# Fitting a minibinder to a Clostridium MarR regulator

How does a small protein cover a surface where greasy side chains lie right beside charged ones? Hydrocarbon favors burial, whereas a charge that gives up its water needs a partner. That was the problem posed by a largely helical site on our target, a MarR-family DNA-binding transcriptional regulator from Clostridium. All structures and binding outcomes here were computed, and none was measured.

The target sequence: MSADNIKCEALGKYISIVYRQGNAFLTKKFSKYNLSSGQYMFLIQLYAKDGLSQEELSYKLNIDKGTTARAIQKLEQEGYIIRIKDEKDKRTNRIYLTEKAKEIRIGFFDILINWNNILTSGLTEDEVEIAIMLMKKIAYNNLNETPTHIDS

The starting minibinder, 89 residues long: GPTPEELKAKLDPLMARMRPVVRARMINLRRAADEGESEEVQAEAKAIVKELLGQLSELAEELVAITAGVPEQADLMMKVLVKVRNDAQ

A model of the two together, with the target as the first chain:
Amino acid sequence: MSADNIKCEALGKYISIVYRQGNAFLTKKFSKYNLSSGQYMFLIQLYAKDGLSQEELSYKLNIDKGTTARAIQKLEQEGYIIRIKDEKDKRTNRIYLTEKAKEIRIGFFDILINWNNILTSGLTEDEVEIAIMLMKKIAYNNLNETPTHIDS
Amino acid sequence: GPTPEELKAKLDPLMARMRPVVRARMINLRRAADEGESEEVQAEAKAIVKELLGQLSELAEELVAITAGVPEQADLMMKVLVKVRNDAQ
């Protein structure tokens, strides 16, 4: 195992711990909405901008088209979104929030804010800002040559 | 999209309006769950939380509108919501 792998494994260990803890917390808290960890990221994007296409969601989240389609199908089955074919391109589905999704929005974000506060409870405000900056750099590091830089 | 200065000029007043509504909701959620309070007080607190939900929903729509066109809009919205919640405590 190279020195590079040793350093990466150390970061990967803590990323895995945080990820598993987040999945456990969020799955438990979102269970009352019949949502799993695979769906909530899509709702976050749609709460920010309704009417995104499946392709736009896949791109924004850096999630493959098949996984995106399955998550959207599950959200539709639970009544949180509807799919409408784009008038200009009938092969494009646009995704709209239902009233059910709008009704849970405040509680949904409460859960995310609670998880954020758990994550950061031992950190100063400056440490939180640095942690976010570093995690963005790591998440968008040039594995696929996507910029990992600077959040203004 | 909006400049950082234009964005701040719109977000600061929204956050100032959100903070007291968030604080009132937090207070009444605690009152609604407080076993030391009468059932009547708990029910009143629950009704207040429900009323405040409508106000928060309207403020959330304003947040969506103000952040429209911003890169990483969802991240910015989350950052704003976290700060409002923390400042409301």

The binder's second helix lay against target Arg105 and Ile106, while its third ran from target Ala48 across Phe109 and Ile113. From the first helix, binder Arg25 formed a salt bridge with target Asp110. Each design made one substitution in the parent sequence, meaning the best so far, and was compared with it.

## p.Val82Ile

On the binder's third helix, Val82 rested against target Ile113 and Asn116. Changing it to isoleucine was predicted to stabilize the complex, and the substitution was kept. Ile82 held both contacts, and binder Asn86 gained a hydrogen bond to target Asn117. The extra carbon probably filled the space more snugly.

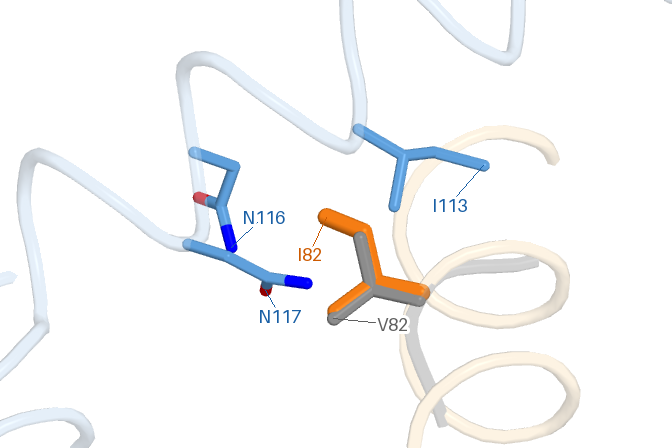
Here p.Val82Ile is shown with the old side chain gray, the new one orange, and target Ile113, Asn116 and Asn117 blue. These views use one predicted model apiece and draw its polar contacts as dashes; the text follows the consensus of the predictions, so the two can differ.

## p.Val64Lys

Lysine replaced Val64, a second-helix residue that only grazed target Tyr47 and Ala48. This was predicted to destabilize the complex greatly, so valine stayed. No reliable binding arrangement emerged, perhaps because a long, positive side chain was hard to accommodate near target Arg105.

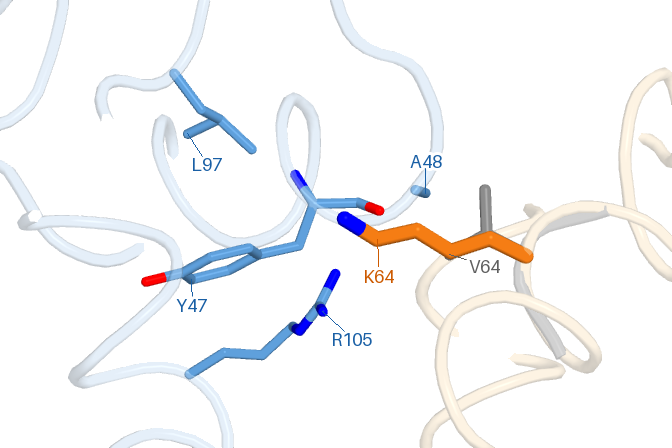
The p.Val64Lys design is overlaid on its parent's pose, beside target Tyr47, Ala48, Leu97 and Arg105.

## p.Leu56Tyr

Leu56, which leaned on target Ile106 from the second helix, became tyrosine. The prediction was a much less stable complex, and the substitution was dropped. The binder could not be placed with confidence; the larger, rigid ring may not have fitted where leucine did.

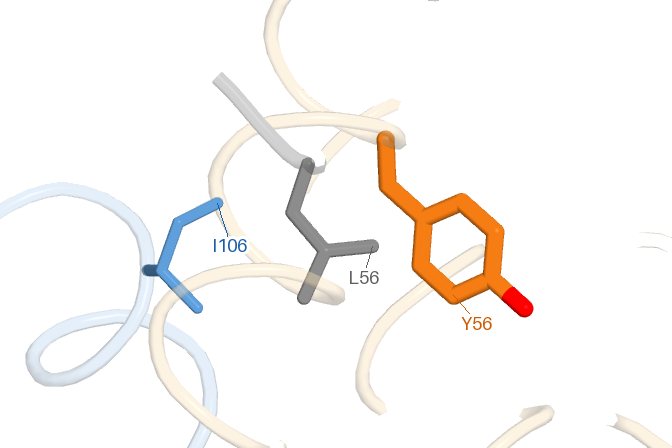
The p.Leu56Tyr design is superimposed on its parent's pose, near target Ile106.

## p.Gln55Leu

Next door, binder Gln55 had no consistent contact with the target. Leucine here was predicted to destabilize the complex severely and was not kept. The binder's position became uncertain, a result that the contacts did not explain.

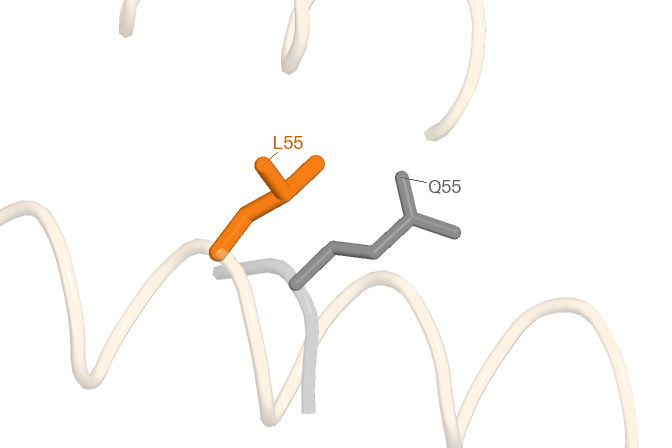
The p.Gln55Leu design is overlaid on its parent's pose, with no target residue close enough to draw.

## p.Ile82His

Back on the third helix, histidine replaced the Ile82 that lay against target Ile113 and Asn116. A large predicted destabilization followed, and isoleucine remained. There was no dependable bound structure, but a flat, polar ring plausibly matched target Ile113 less well than branched hydrocarbon did.

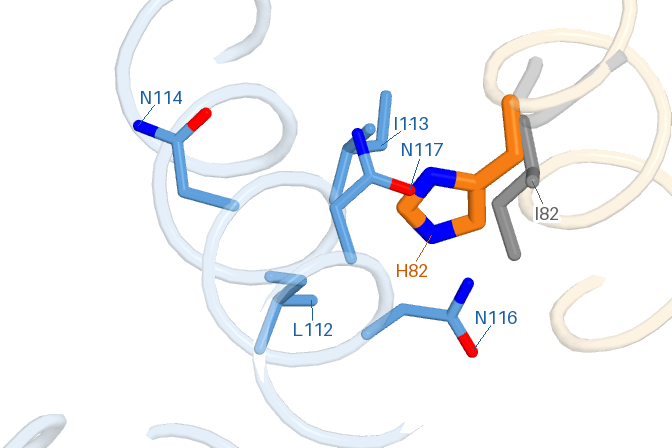
The p.Ile82His design is placed on its parent's pose, among target Leu112, Ile113, Asn114, Asn116 and Asn117.

## p.Gln73Ile

Gln73, on the third helix, touched target Ala48 and hydrogen-bonded to its backbone. Exchanging it for isoleucine was predicted to destabilize the complex sharply, leaving the parent sequence unchanged. Ile73 still touched Ala48, but its side chain could not make the hydrogen bond. Losing a polar interaction with nothing in return was the likely cost.

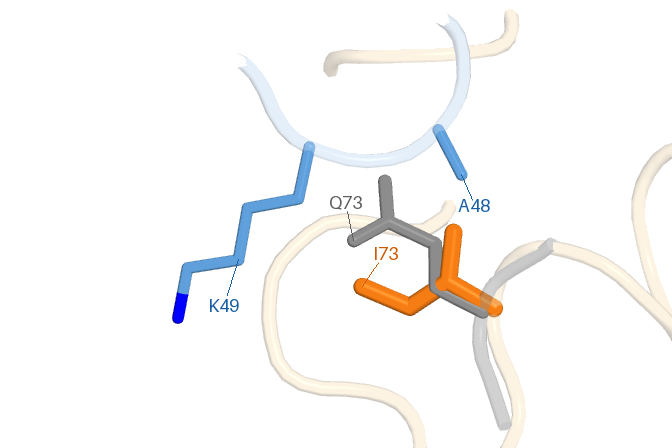
Here p.Gln73Ile appears beside target Ala48 and Lys49.

## p.Ala60Gln

On the second helix, Ala60 scarcely reached target Arg105. Glutamine in its place was predicted to stabilize the complex and entered the parent sequence. Gln60 packed against target Ile106, although binder Ser57 lost its backbone hydrogen bond to Arg105. The longer side chain presumably covered surface that alanine had left open.

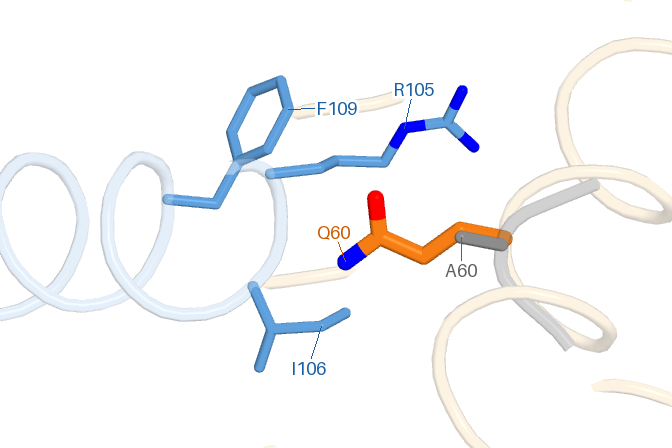
This view shows p.Ala60Gln with target Arg105, Ile106 and Phe109.

## p.Glu61Asp

The binder's neighboring Glu61, which formed a salt bridge with target Arg105, was shortened to aspartate. The complex was predicted to become more stable, and this substitution was carried forward. Asp61 preserved the bridge, while binder Ser57 regained its backbone hydrogen bond to Arg105 and also bonded to it another way. The shorter acid may have held the arginine in a better position for the serine.

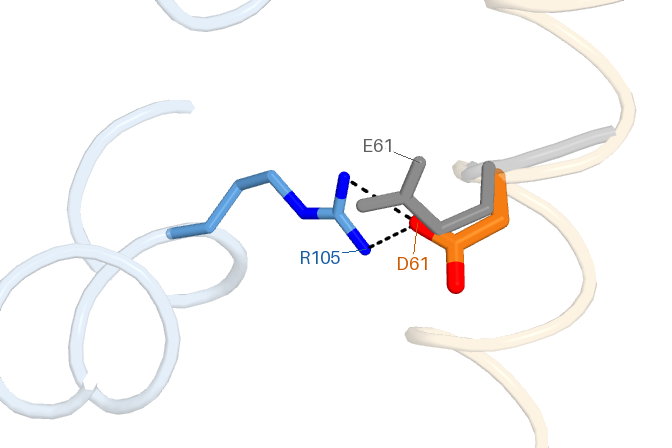
Here p.Glu61Asp is drawn with target Arg105.

## p.Leu53Thr

Threonine took the place of Leu53, another second-helix contact with target Ile106. It was predicted to stabilize the complex, and the design became the parent sequence. Thr53 still packed against Ile106, while binder Gln60 lost a hydrogen bond it had by then formed with target Arg105. These contacts offered no clear reason for the gain.

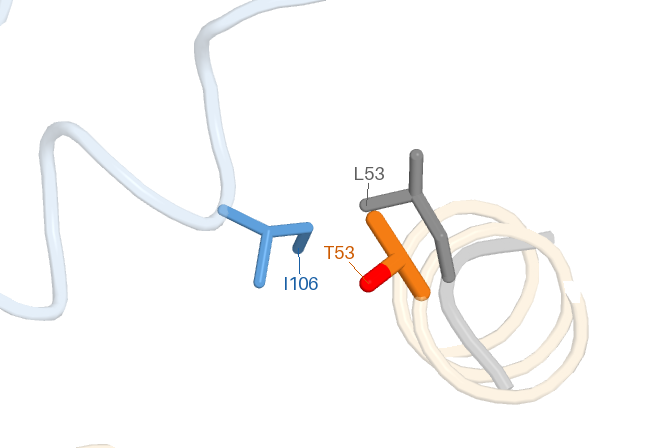
This close-up shows p.Leu53Thr and target Ile106.

## p.Asp61Phe

Binder Asp61, the second-helix partner of target Arg105, became phenylalanine. This was predicted to destabilize the complex greatly and was set aside. No trustworthy placement resulted, probably because an uncharged ring could not supply the salt bridge that both acids had made.

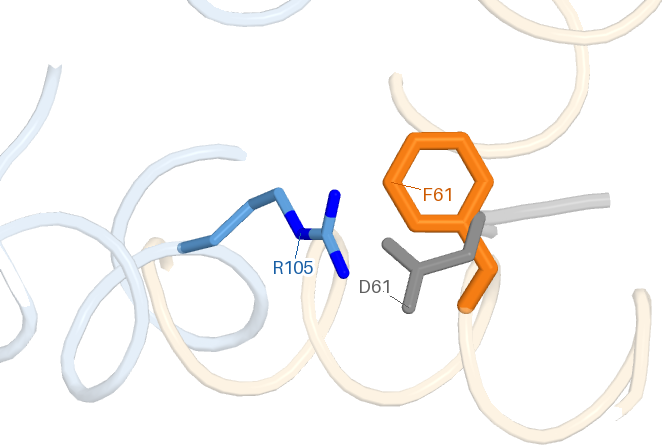
The p.Asp61Phe design is superimposed on its parent's pose, next to target Arg105.

## p.Ile82Ser

Serine replaced Ile82 where the third helix met target Ile113 and Asn116. It was predicted to destabilize the complex, so isoleucine was retained. Ser82 only brushed those residues, apparently too small and polar to pack as valine and isoleucine had.

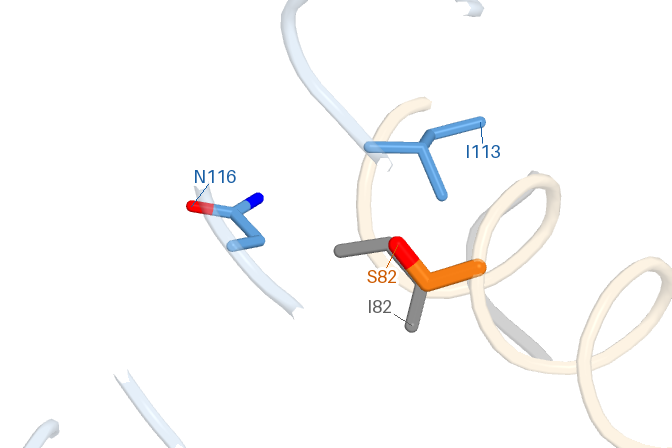
Here p.Ile82Ser appears with target Ile113 and Asn116.

## p.Arg85Tyr

From the third helix, Arg85 made a salt bridge with target Asp110, lay along Ile113 and hydrogen-bonded to Asn114. Tyrosine left predicted stability about the same and was not adopted. Tyr85 lost the Asn114 bond but packed against Ile113 and hydrogen-bonded to Asp110, suggesting that a ring with a polar tip could do much of arginine's job.

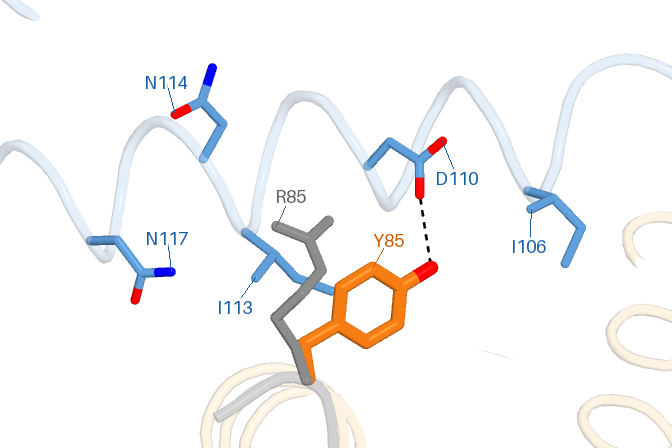
This view shows p.Arg85Tyr among target Ile106, Asp110, Ile113, Asn114 and Asn117.

## p.Ala74Val

Ala74, on the third helix, made only glancing contact with target Ile44, Gln45 and Ala48. Valine was predicted neither to stabilize nor to destabilize the complex appreciably, and alanine stayed. Val74 packed against Ile44 and Gln45, binder Glu72 gained a salt bridge with target Lys136, and binder Leu81 reached target Ile113. Added contacts alone did not ensure a predicted gain.

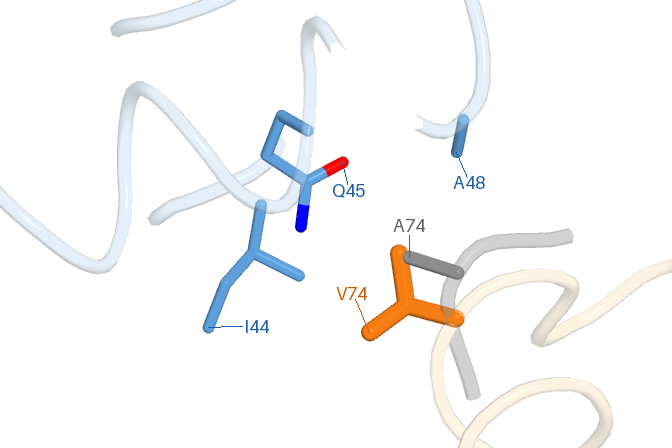
Here p.Ala74Val is drawn beside target Ile44, Gln45 and Ala48.

## p.Asn86Leu

In the current parent sequence, third-helix Asn86 only skimmed target Asn117. Substituting leucine made little difference to predicted stability and was not carried forward. Leu86 was similarly peripheral, which may explain the tolerance, although binder Ile82 lost its packing against target Ile113.

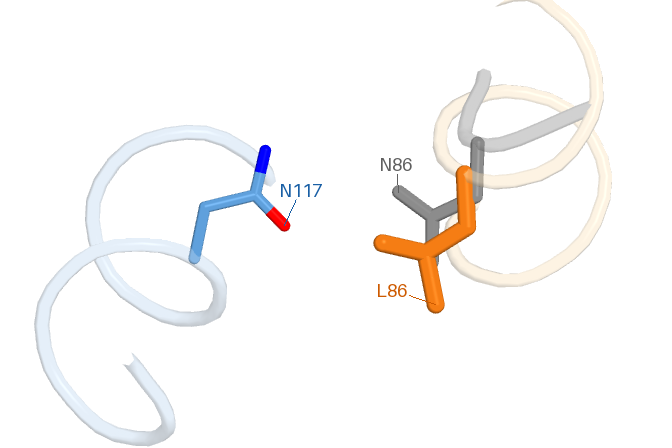
This close-up shows p.Asn86Leu with target Asn117.

## p.Gln73Glu

Glutamate replaced Gln73, the third-helix residue that touched target Ala48 and bonded to its backbone. Predicted stability was essentially unchanged, and glutamine remained. Glu73 lacked that hydrogen bond but packed against target Ala48 and Lys49 and formed a salt bridge with target Lys60. The bridge may have provided compensation that isoleucine could not.

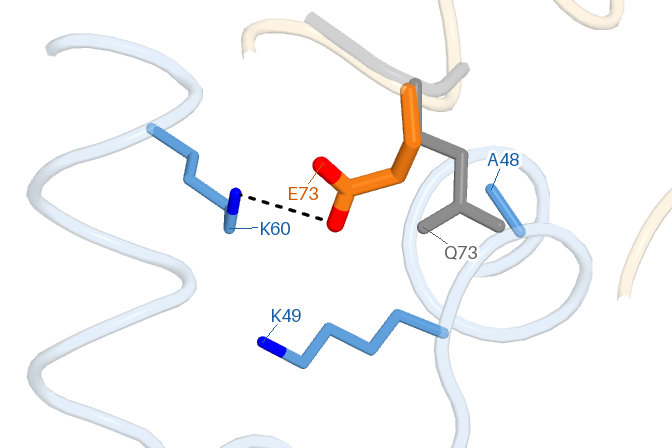
Here p.Gln73Glu appears with target Ala48, Lys49 and Lys60.

## p.Leu56Asp

Leu56, resting on target Ile106 from the second helix, became aspartate. This was predicted to destabilize the complex severely, and leucine was kept. The binder had no well-defined placement, plausibly because a charge now faced hydrocarbon.

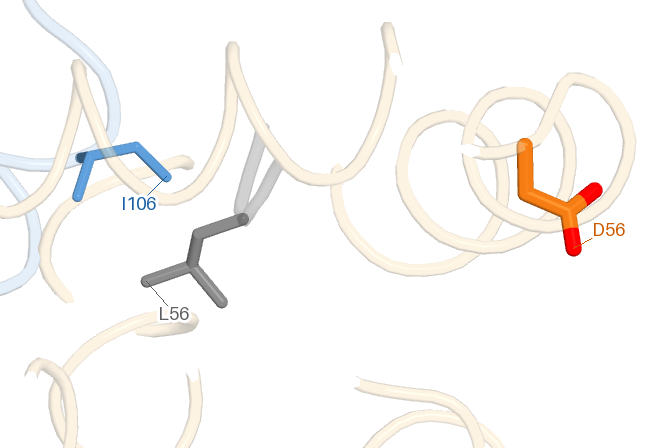
The p.Leu56Asp design is overlaid on its parent's pose, beside target Ile106.

## Together: p.Leu53Thr, p.Ala60Gln, p.Glu61Asp and p.Val82Ile

The best design overall carried these four substitutions: GPTPEELKAKLDPLMARMRPVVRARMINLRRAADEGESEEVQAEAKAIVKELTGQLSELQDELVAITAGVPEQADLMMKVLIKVRNDAQ

It was predicted to form a far more stable complex than the starting design, with a confidently modelled interface. Binder Gln60 now lay against target Arg105 and Phe109.

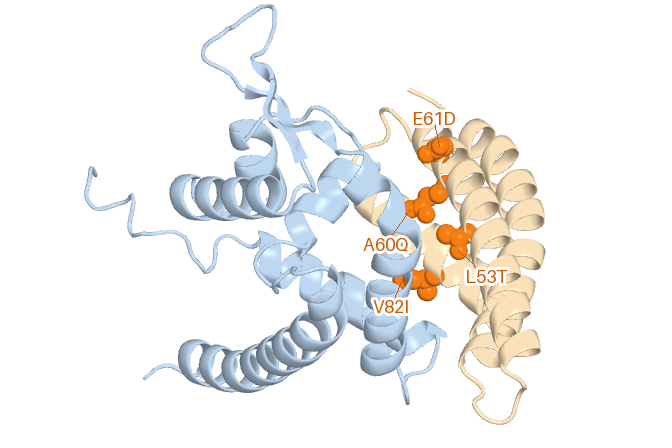
The whole final complex shows the target pale blue, the binder pale orange and the substituted side chains as orange spheres.

So what did this target want? On the binder's second helix, the predictions favored threonine at 53 and leucine at 56 against target Ile106, with Ser57, Gln60 and an acid at 61, preferably aspartate, around target Arg105.

On the third helix, they favored isoleucine at 82, a polar partner at 73, and a large, polar-tipped residue at 85. Binder Met77, Met78 and Leu81 covered target Ala48, Phe109 and Leu112, and binder Arg25 paired with target Asp110, though none was varied.

The predictions argued against tyrosine or aspartate at binder position 56, phenylalanine at 61, isoleucine at 73, and polar residues at 82. They also disfavored leucine at 55 and lysine at 64, so little contact with the target did not make a position safe to change.